Scientist: How does a nanobody grip a patch of strands and loops where greasy side chains, which shun water, lie beside polar groups that need partners once buried? That is the problem posed by this IrrE N-terminal-like domain-containing protein from Bacillota.

The target is: MGDDIPKIVNRLIKKHGTNNPFDLCKCLGYTVLFCELPDCTNGFYQYVIRNNIIYINNDRSEREQHIICGHELGHGILHKKTNSIYLDTRTFFKTSTFETEADRFSAELLIREDVKNFEGLCIHRIAKILNVPERFVELKYQ

The starting nanobody, numbered sequentially rather than by an antibody scheme, is: DVQLQASGGGSVQAGGSLRLSCVASQNLEDIPLVGWYRQVPGSQRERVALIFFGKAYYAGSVEGRFTISRDNAKNSIYLQMNNLKPEDSAVYYCRALLFGEYWGQGTQVTVSS

A model of the two together, with the target as the first chain:
């Protein structure tokens, strides 16, 4: 996990005044499309003909779509001009560096609370409070 | 814009076969998702088969009977439909996802008992 990811996210939030991934996409000129995708696919990021495009499975809840958008924006910022697929049940490598970095980016973007707010709570409880996957809590605070 | 032209529909008896073709107005090579959907009047359009980054996916009702393929040299998408059933009767639409969602005009498939 790169030490630079929290700094990159903090700069984006400061520069644009928001941690909402959809607002950031507008600020950065990313196109976001909600479309029908295979059930195992949360979304994907494509760079083609100088365009940054994020595709989000329209069969996901609104909160899930925020998480997916943050993940795909992470690919656009950290893994520039590559094509990436976000799978919800399968990955070529569950510990893939690229996917872990994109998850870390999204976690840093969506979780702005200090860890001190959650002293004595287990990861499961923190994830429920924040309405994010447990993995995001692990990536943000561990 | 991508224009898609579907063809190959027709009438066939149950158990028969048809092959649908869809020709694109531009190169399909960089298109991450192509597919076939079908619609019966009064119902929502439903997924039949798609190719997503080189992997094929099928609706359960057609798996084992239908095969989707792509020929990038001919800018074409195909659906081979074998062992057709009356329930397969519908208008079939091809789909491409590139900068947006593009659909063909549809081709009618009618399977009689």
């Amino acid at each position: 996990m790169g030490d630079d990811i929290p700094k990159i996210v903090n700069r984006l939030i400061k520069k644009h005044g928001t941690n909402n991934p959809f607002d950031l996409c507008k600020c950065l000129g990313y196109t976001v499309l909600f479309c029908e995708l295979p059930d195992c696919t949360n979304g994907f990021y494509q760079y083609v003909i100088r365009n940054n495009i994020i595709y989000i499975n329209n069969d996901r809840s609104e909160r899930e779509q925020h998480i997916i958008c943050g993940h795909e924006l992470g690919h656009g910022i950290l893994h520039k001009k590559t094509n990436s697929i976000y799978l919800d049940t399968r990955t070529f490598f569950k510990t893939s560096t690229f996917e872990t970095e994109a998850d870390r980016f999204s976690a840093e973007l969506l979780i702005r609370e200090d860890v001190k707010n959650f002293e004595g709570l287990c990861i499961h409880r923190i994830a429920k409070i924040l309405n994010v996957p447990e993995r995001f809590v692990e990536l943000k605070y561990q | 814009d991508v224009q898609l032209q579907a063809s190959g529909g027709g009438s066939v008896q149950a158990g028969g076969s048809l092959r649908l073709s869809c020709v694109a107005s531009q190169n399909l090579e960089d298109i991450p998702l192509v597919g076939w959907y079908r619609q019966v009047p009064g119902s929502q359009r439903e997924r039949v088969a798609l190719i997503f980054f080189g992997k094929a996916y099928y609706a359960g009702s057609v798996e084992g009977r239908f095969t989707i393929s792509r020929d990038n040299a001919k800018n074409s998408i195909y659906l081979q439909m074998n062992n057709l059933k009356p329930e397969d009767s519908a208008v079939y639409y091809c789909r491409a996802l590139l900068f947006g969602e593009y659909w063909g005009q549809g081709t009618q498939v009618t399977v009689s008992s």

Colleague: All the structures and binding effects here come from computation, not experiment. In the starting model, the binder's CDR1 meets target Phe44 and Gln46, CDR2 covers target Pro38 and Phe44, and CDR3 lies along the strands. Binder Tyr37, Arg47 and Arg95 surround target Glu36.

Scientist: Each round makes swaps in the incumbent, the best binder so far. After Asp30Leu/Phe99Tyr, does it bind more or less avidly?

Colleague: More avidly, the predictions say, so both swaps carry forward. In CDR1, Leu30 only grazes target Gln46, where aspartate made a backbone hydrogen bond. In CDR3, Tyr99 keeps phenylalanine's packing against target Val48, Ile49, Asn51 and Ile53 and adds a backbone hydrogen bond to target Tyr55. That bond may help, as may shedding a charge, but the swaps cannot be separated.

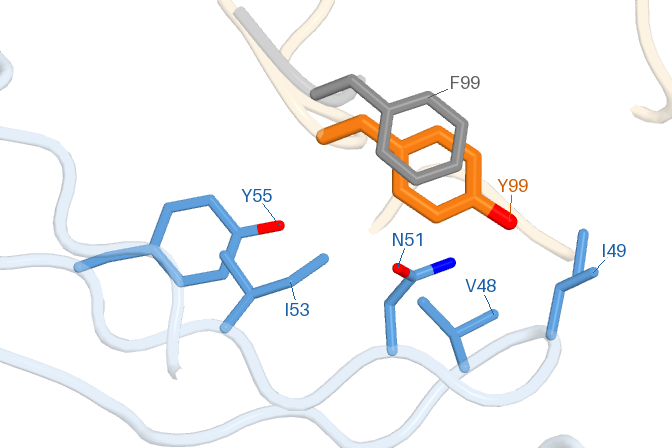
Phe99Tyr beside target Val48, Ile49, Ile53 and Tyr55, with the old side chain gray, the new one orange and target residues blue. The close-ups each come from a single predicted structure, whose polar contacts are dashed; the text follows the consensus of the predictions, so the two can differ.

Scientist: How does Glu29Asn/Phe53Met/Tyr57Asn compare with the incumbent in affinity?

Colleague: It is predicted to fall short. Binder position 29 makes no lasting contact either way. In CDR2, Met53 trades target Phe44 for Ile85, and Asn57 gives up tyrosine's contact with target Pro38. Aromatic rings sit well against proline, so that loss is a plausible cause.

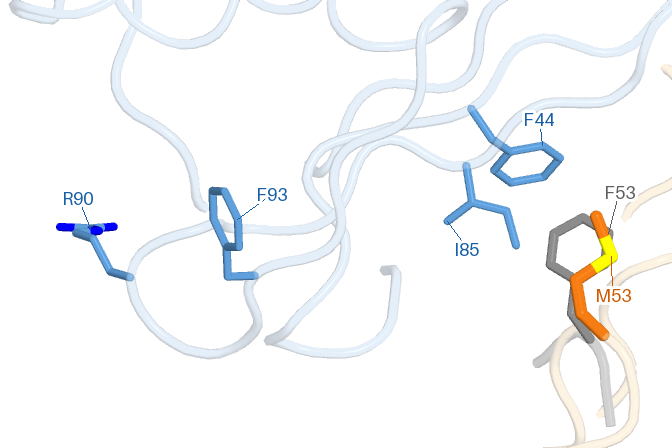
Phe53Met near target Phe44 and Ile85.

Scientist: How does Phe52Arg/Phe53Met/Tyr57Phe affect the thermodynamic favourability of binding?

Colleague: Its predicted favourability drops steeply, and the model cannot place the binder reliably. The incumbent's Phe52 lies against target Pro38, Thr41 and Phe44. I suspect a charge suits that largely nonpolar patch poorly, though all three CDR2 swaps share the result.

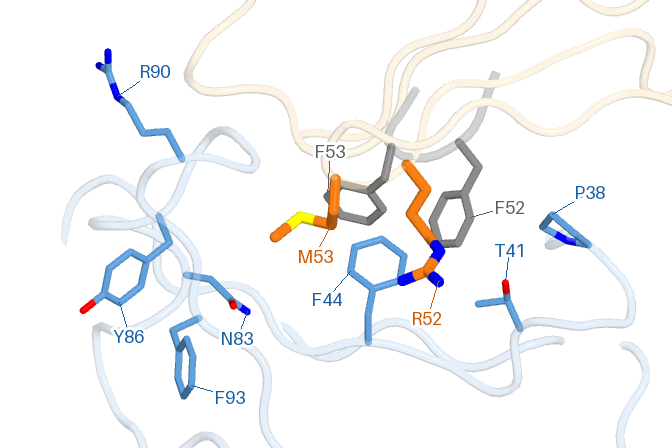
Phe52Arg/Phe53Met near target Pro38, Thr41 and Phe44.

Scientist: Can Leu33Met/Phe53Leu/Leu97Val be regarded as beneficial?

Colleague: No, it is computed to be detrimental. Binder Met33 gains packing against target Leu37, but Leu53 loses target Phe44. In CDR3, Val97 keeps only target Tyr55, whereas the longer leucine also reached Cys35 and Phe44. Binder Arg95 also loses its hydrogen bond to the target's Glu36 backbone. The losses apparently outweigh the gain.

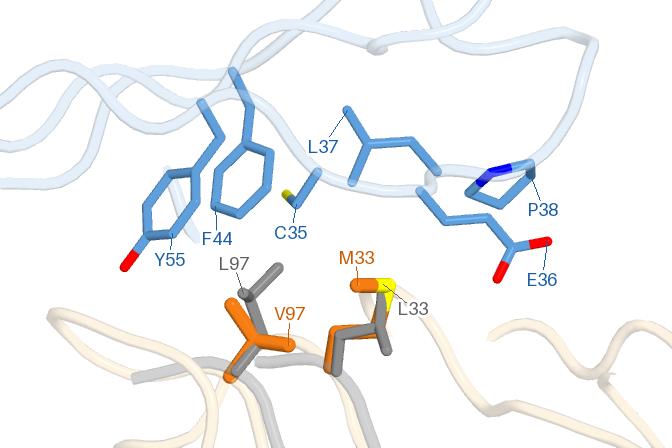
Leu97Val and Leu33Met near target Cys35, Leu37, Phe44 and Tyr55.

Scientist: How would Leu97Asn/Tyr99Asp change engagement with the target?

Colleague: It weakens predicted engagement. Asn97 loses target Cys35 and Phe44, and Asp99 merely brushes the strands, although binder Leu98 now makes a backbone hydrogen bond to target Tyr55. Polar side chains probably gain too little on this greasy surface to repay leaving water.

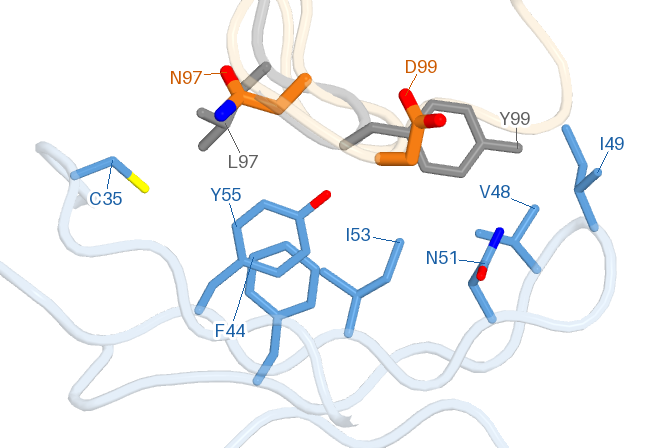
Tyr99Asp and Leu97Asn near target Cys35, Phe44, Ile53 and Tyr55.

Scientist: Assess whether Tyr57Asn alone damages binding.

Colleague: It does; modelled binding suffers. Asn57 no longer touches target Pro38, and binder Leu97 slips off target Phe44. This isolates one of round two's swaps as unfavourable by itself, and suggests that the ring against proline matters.

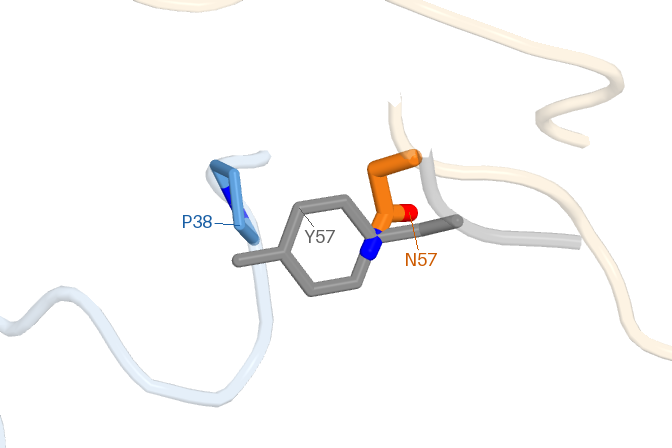
Tyr57Asn beside target Pro38.

Scientist: After Leu30Phe/Phe52Trp/Tyr99Gln, is binding more or less avid?

Colleague: Much less avid, by prediction, with no trustworthy bound arrangement. Tryptophan might crowd the space by target Pro38, Thr41 and Phe44, and glutamine removes a ring from beside target Val48 and Ile53. Without new contacts to inspect, I cannot single out any of the three swaps.

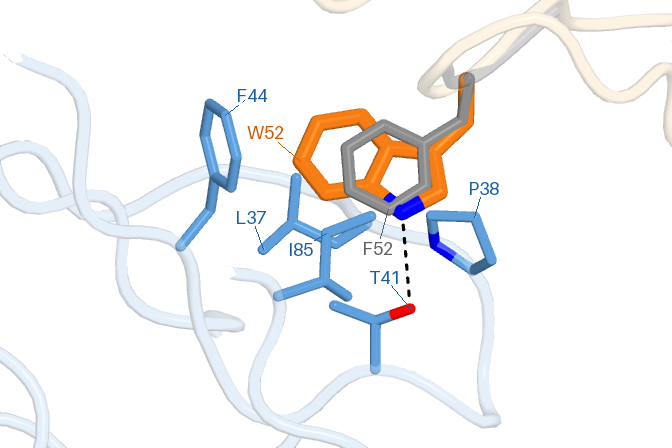
Phe52Trp near target Pro38, Thr41 and Phe44.

Scientist: How does the affinity of Phe52Gln/Tyr57Arg/Tyr99Arg compare with the incumbent's?

Colleague: Its computed affinity is lower. Gln52 exchanges nonpolar packing for a hydrogen bond to target Thr41, Arg57 leaves target Pro38, and binder Leu97 loses target Cys35. Arg99 keeps most of tyrosine's packing and makes backbone hydrogen bonds to target Gln46 and Tyr55, while binder Gly100 also bonds to that tyrosine. The added bonds seem not to repay the lost packing.

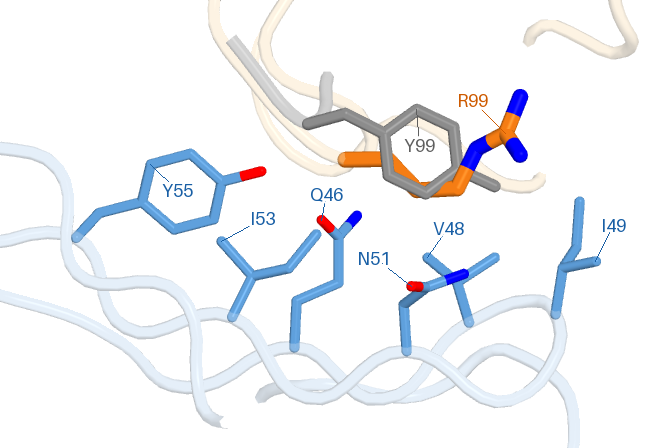
Tyr99Arg near target Gln46, Val48, Ile53 and Tyr55.

Scientist: What does Arg95Leu do to the thermodynamics of binding?

Colleague: Binding is predicted to become far less favourable, and no dependable complex emerges. Arg95, in CDR3, donates a hydrogen bond to the backbone of target Glu36 and offers positive charge near that acid. Leucine can do neither, which probably explains so large an effect from one swap.

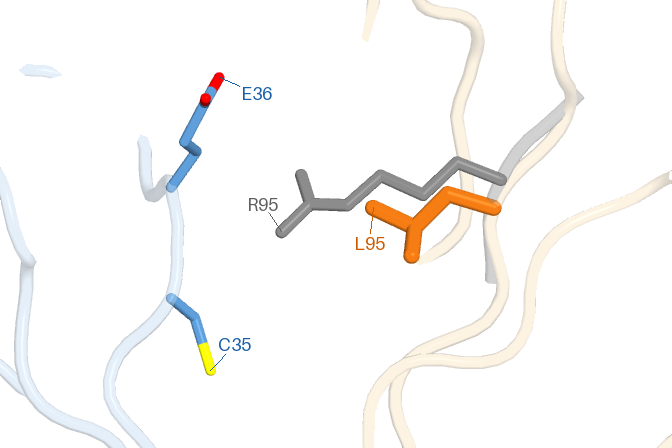
Arg95Leu beside target Cys35 and Glu36.

Scientist: Is Leu33Lys beneficial for engaging the target?

Colleague: No, it is predicted to be severely detrimental, leaving the binder's placement uncertain. Binder Leu33 only skims target Glu36, Leu37 and Pro38, so lost contacts hardly explain it. Despite the nearby acid, lysine may be partly buried without a partner, or may disturb CDR1.

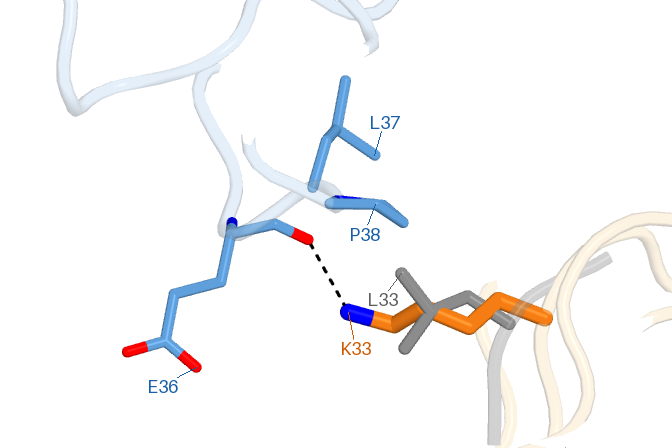
Leu33Lys near target Glu36, Leu37 and Pro38.

Scientist: How would Tyr99Gly change engagement?

Colleague: It strengthens modelled engagement, and Gly99 joins the incumbent. The packing against target Val48, Ile49, Asn51 and Ile53 vanishes, while the backbone hydrogen bond to target Tyr55 stays. Those changes alone don't explain a gain. Glycine may let the loop settle more comfortably: in this design binder Leu97 also reaches target Leu33, and binder Leu30 touches target Val48 and makes a backbone hydrogen bond to Gln46.

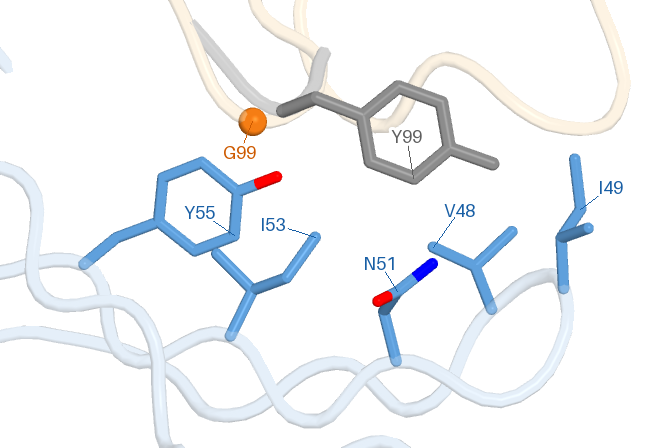
Tyr99Gly near target Val48, Ile49, Ile53 and Tyr55.

Scientist: Does Phe52Tyr/Tyr57Phe/Gly100Arg damage binding?

Colleague: It does, according to the prediction. Tyr52 keeps target Pro38, Thr41 and Phe44, Phe57 keeps Pro38 and adds Cys40, and Arg100, like glycine, scarcely meets target Leu33. The contacts offer no explanation, though a partly buried hydroxyl or the new charge could carry a cost.

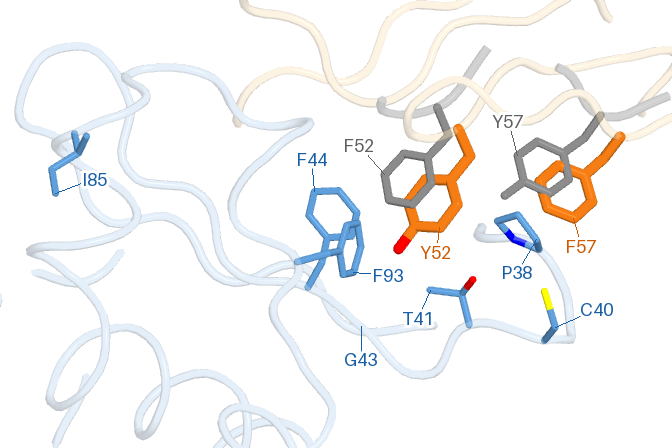
Phe52Tyr/Tyr57Phe near target Pro38, Cys40, Thr41 and Phe44.

Scientist: With Arg95Asn/Leu97Met, does the binder hold on more or less avidly?

Colleague: Far less avidly, the model suggests, and it finds no convincing fit. The incumbent's Arg95 forms both a salt bridge and a hydrogen bond with target Glu36, which short, neutral asparagine is unlikely to replace. That echoes Arg95Leu, although Met97 may also disturb leucine's nonpolar contacts.

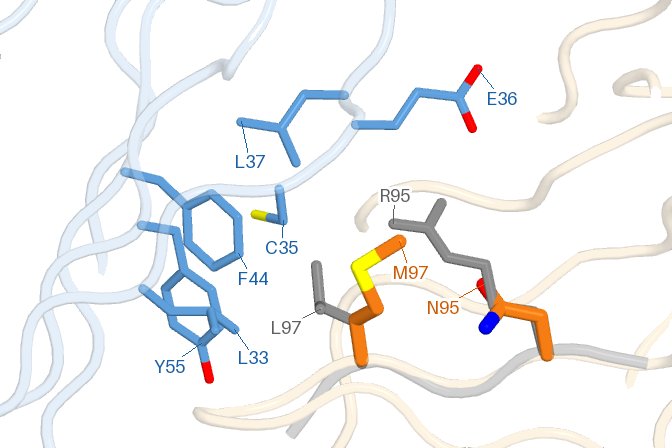
Leu97Met and Arg95Asn, with the variant laid onto the earlier design's pose, near target Cys35, Glu36, Phe44 and Tyr55.

Scientist: How does Phe53Met/Lys55Arg/Tyr57His compare with the incumbent?

Colleague: It matches closely in predicted affinity, so the incumbent stays. Met53 still meets target Phe44, binder position 55 has no persistent contact either way, and His57 keeps a ring against target Pro38. Binder Leu97 loses target Phe44, yet the overall result holds. These replacements seem to preserve the packing that matters.

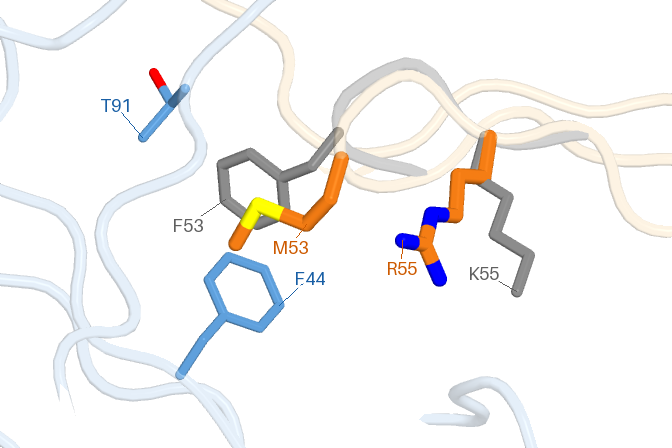
Phe53Met/Lys55Arg near target Phe44 and Thr91, with the old binder laid onto the new pose.

Scientist: How is the favourability of binding affected by Arg95Trp/Gly99Trp?

Colleague: It falls sharply in the calculation, with no credible docked structure. Losing the arginine that pairs with target Glu36 could suffice, judging by Arg95Leu. Trp99 adds bulk near target Tyr55, but its own effect is hidden.

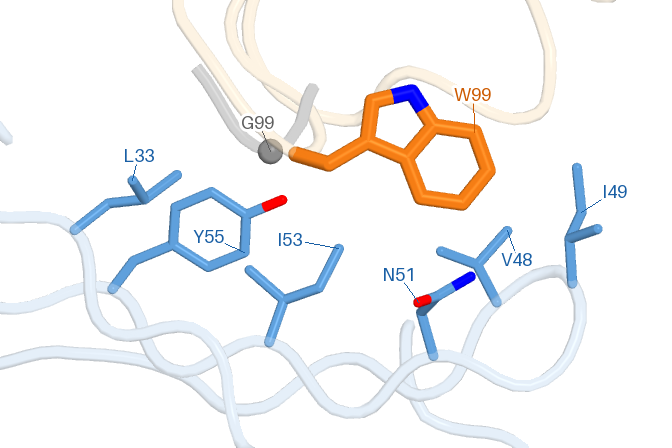
Gly99Trp near target Val48, Ile53 and Tyr55.

Scientist: Can Leu30Val/Leu97Asp/Gly99Thr be considered beneficial?

Colleague: No, it is expected to be strongly detrimental, and the binding mode is unresolved. Asp97 puts a charge where leucine lay among target Leu33, Cys35, Phe44 and Tyr55, which makes it my main suspect. Shortening binder Leu30 beside target Val48 or restricting the backbone at binder position 99 could contribute too.

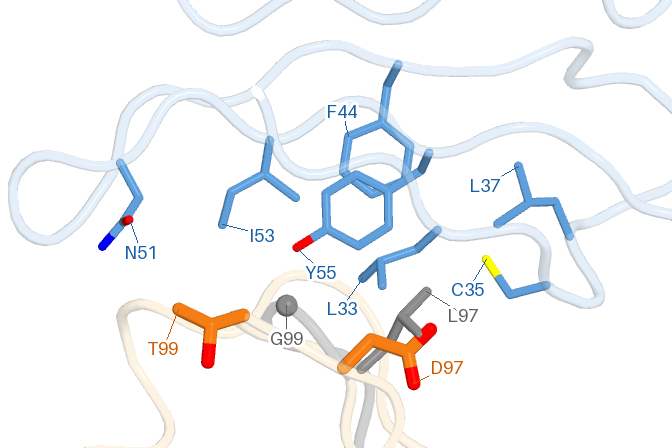
Leu97Asp/Gly99Thr near target Leu33, Cys35, Phe44 and Tyr55.

Scientist: How would Phe52Leu/Phe53Met/Gly100Ala change engagement?

Colleague: It strengthens predicted engagement, and all three swaps are kept. Leu52 retains target Pro38, Thr41 and Phe44, Met53 retains Phe44, and both now reach target Ile85. Binder Tyr57 gains target Cys40, while Leu97 loses target Phe44 and Ala100 still only grazes target Leu33. Flexible nonpolar chains may fit this patch better than two rigid rings, though no swap can take the credit alone.

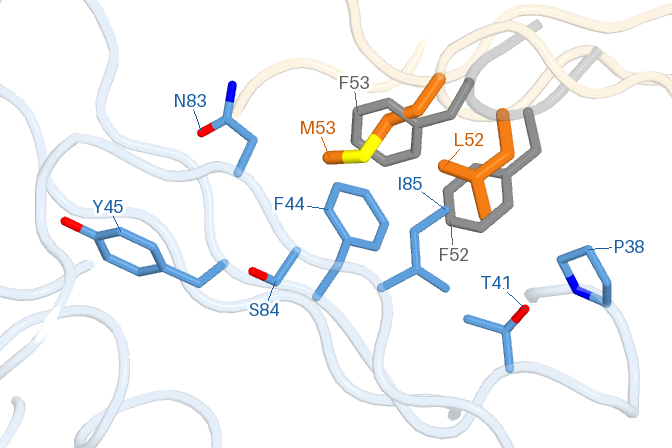
Phe52Leu/Phe53Met near target Pro38, Thr41, Phe44 and Ile85.

Scientist: Which design comes out best overall?

Colleague: That one, which differs from the start by Asp30Leu/Phe52Leu/Phe53Met/Phe99Gly/Gly100Ala. It is predicted to bind far better than the starting nanobody, with a confidently modelled interface.

Its sequence is: DVQLQASGGGSVQAGGSLRLSCVASQNLELIPLVGWYRQVPGSQRERVALILMGKAYYAGSVEGRFTISRDNAKNSIYLQMNNLKPEDSAVYYCRALLGAEYWGQGTQVTVSS

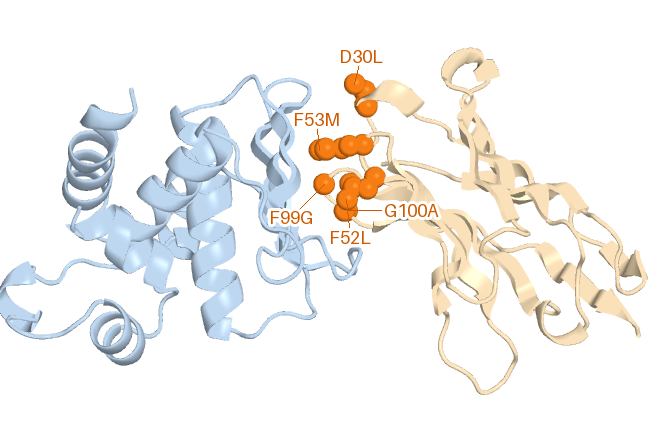
The whole final complex, target pale blue and binder pale orange, with side chains that differ from the start as orange spheres.

Scientist: So what does this target want from a binder?

Colleague: The predictions favour a polar anchor flanked by well-fitted nonpolar packing. Binder Arg95 pairs with target Glu36, supported by framework Tyr37 and Arg47. In CDR2, they favour leucine at 52 together with methionine at 53 over target Phe44 and Ile85, and a ring at 57 against target Pro38, preferably tyrosine, though histidine appears tolerated.

Binder Leu97 suits the surface formed by target Leu33, Cys35 and Tyr55. Position 99 does better as glycine than tyrosine, keeping just its backbone hydrogen bond to target Tyr55. In CDR1, Leu30 and Pro32 complete the contact around target Phe44, Gln46 and Val48.

On single-swap evidence, the predictions argue against losing the binder's Arg95 or placing lysine at 33 or asparagine at 57. Less certainly, since those swaps come in groups, they discourage polar, charged or bulkier side chains at binder position 52, and shorter or polar ones at 97.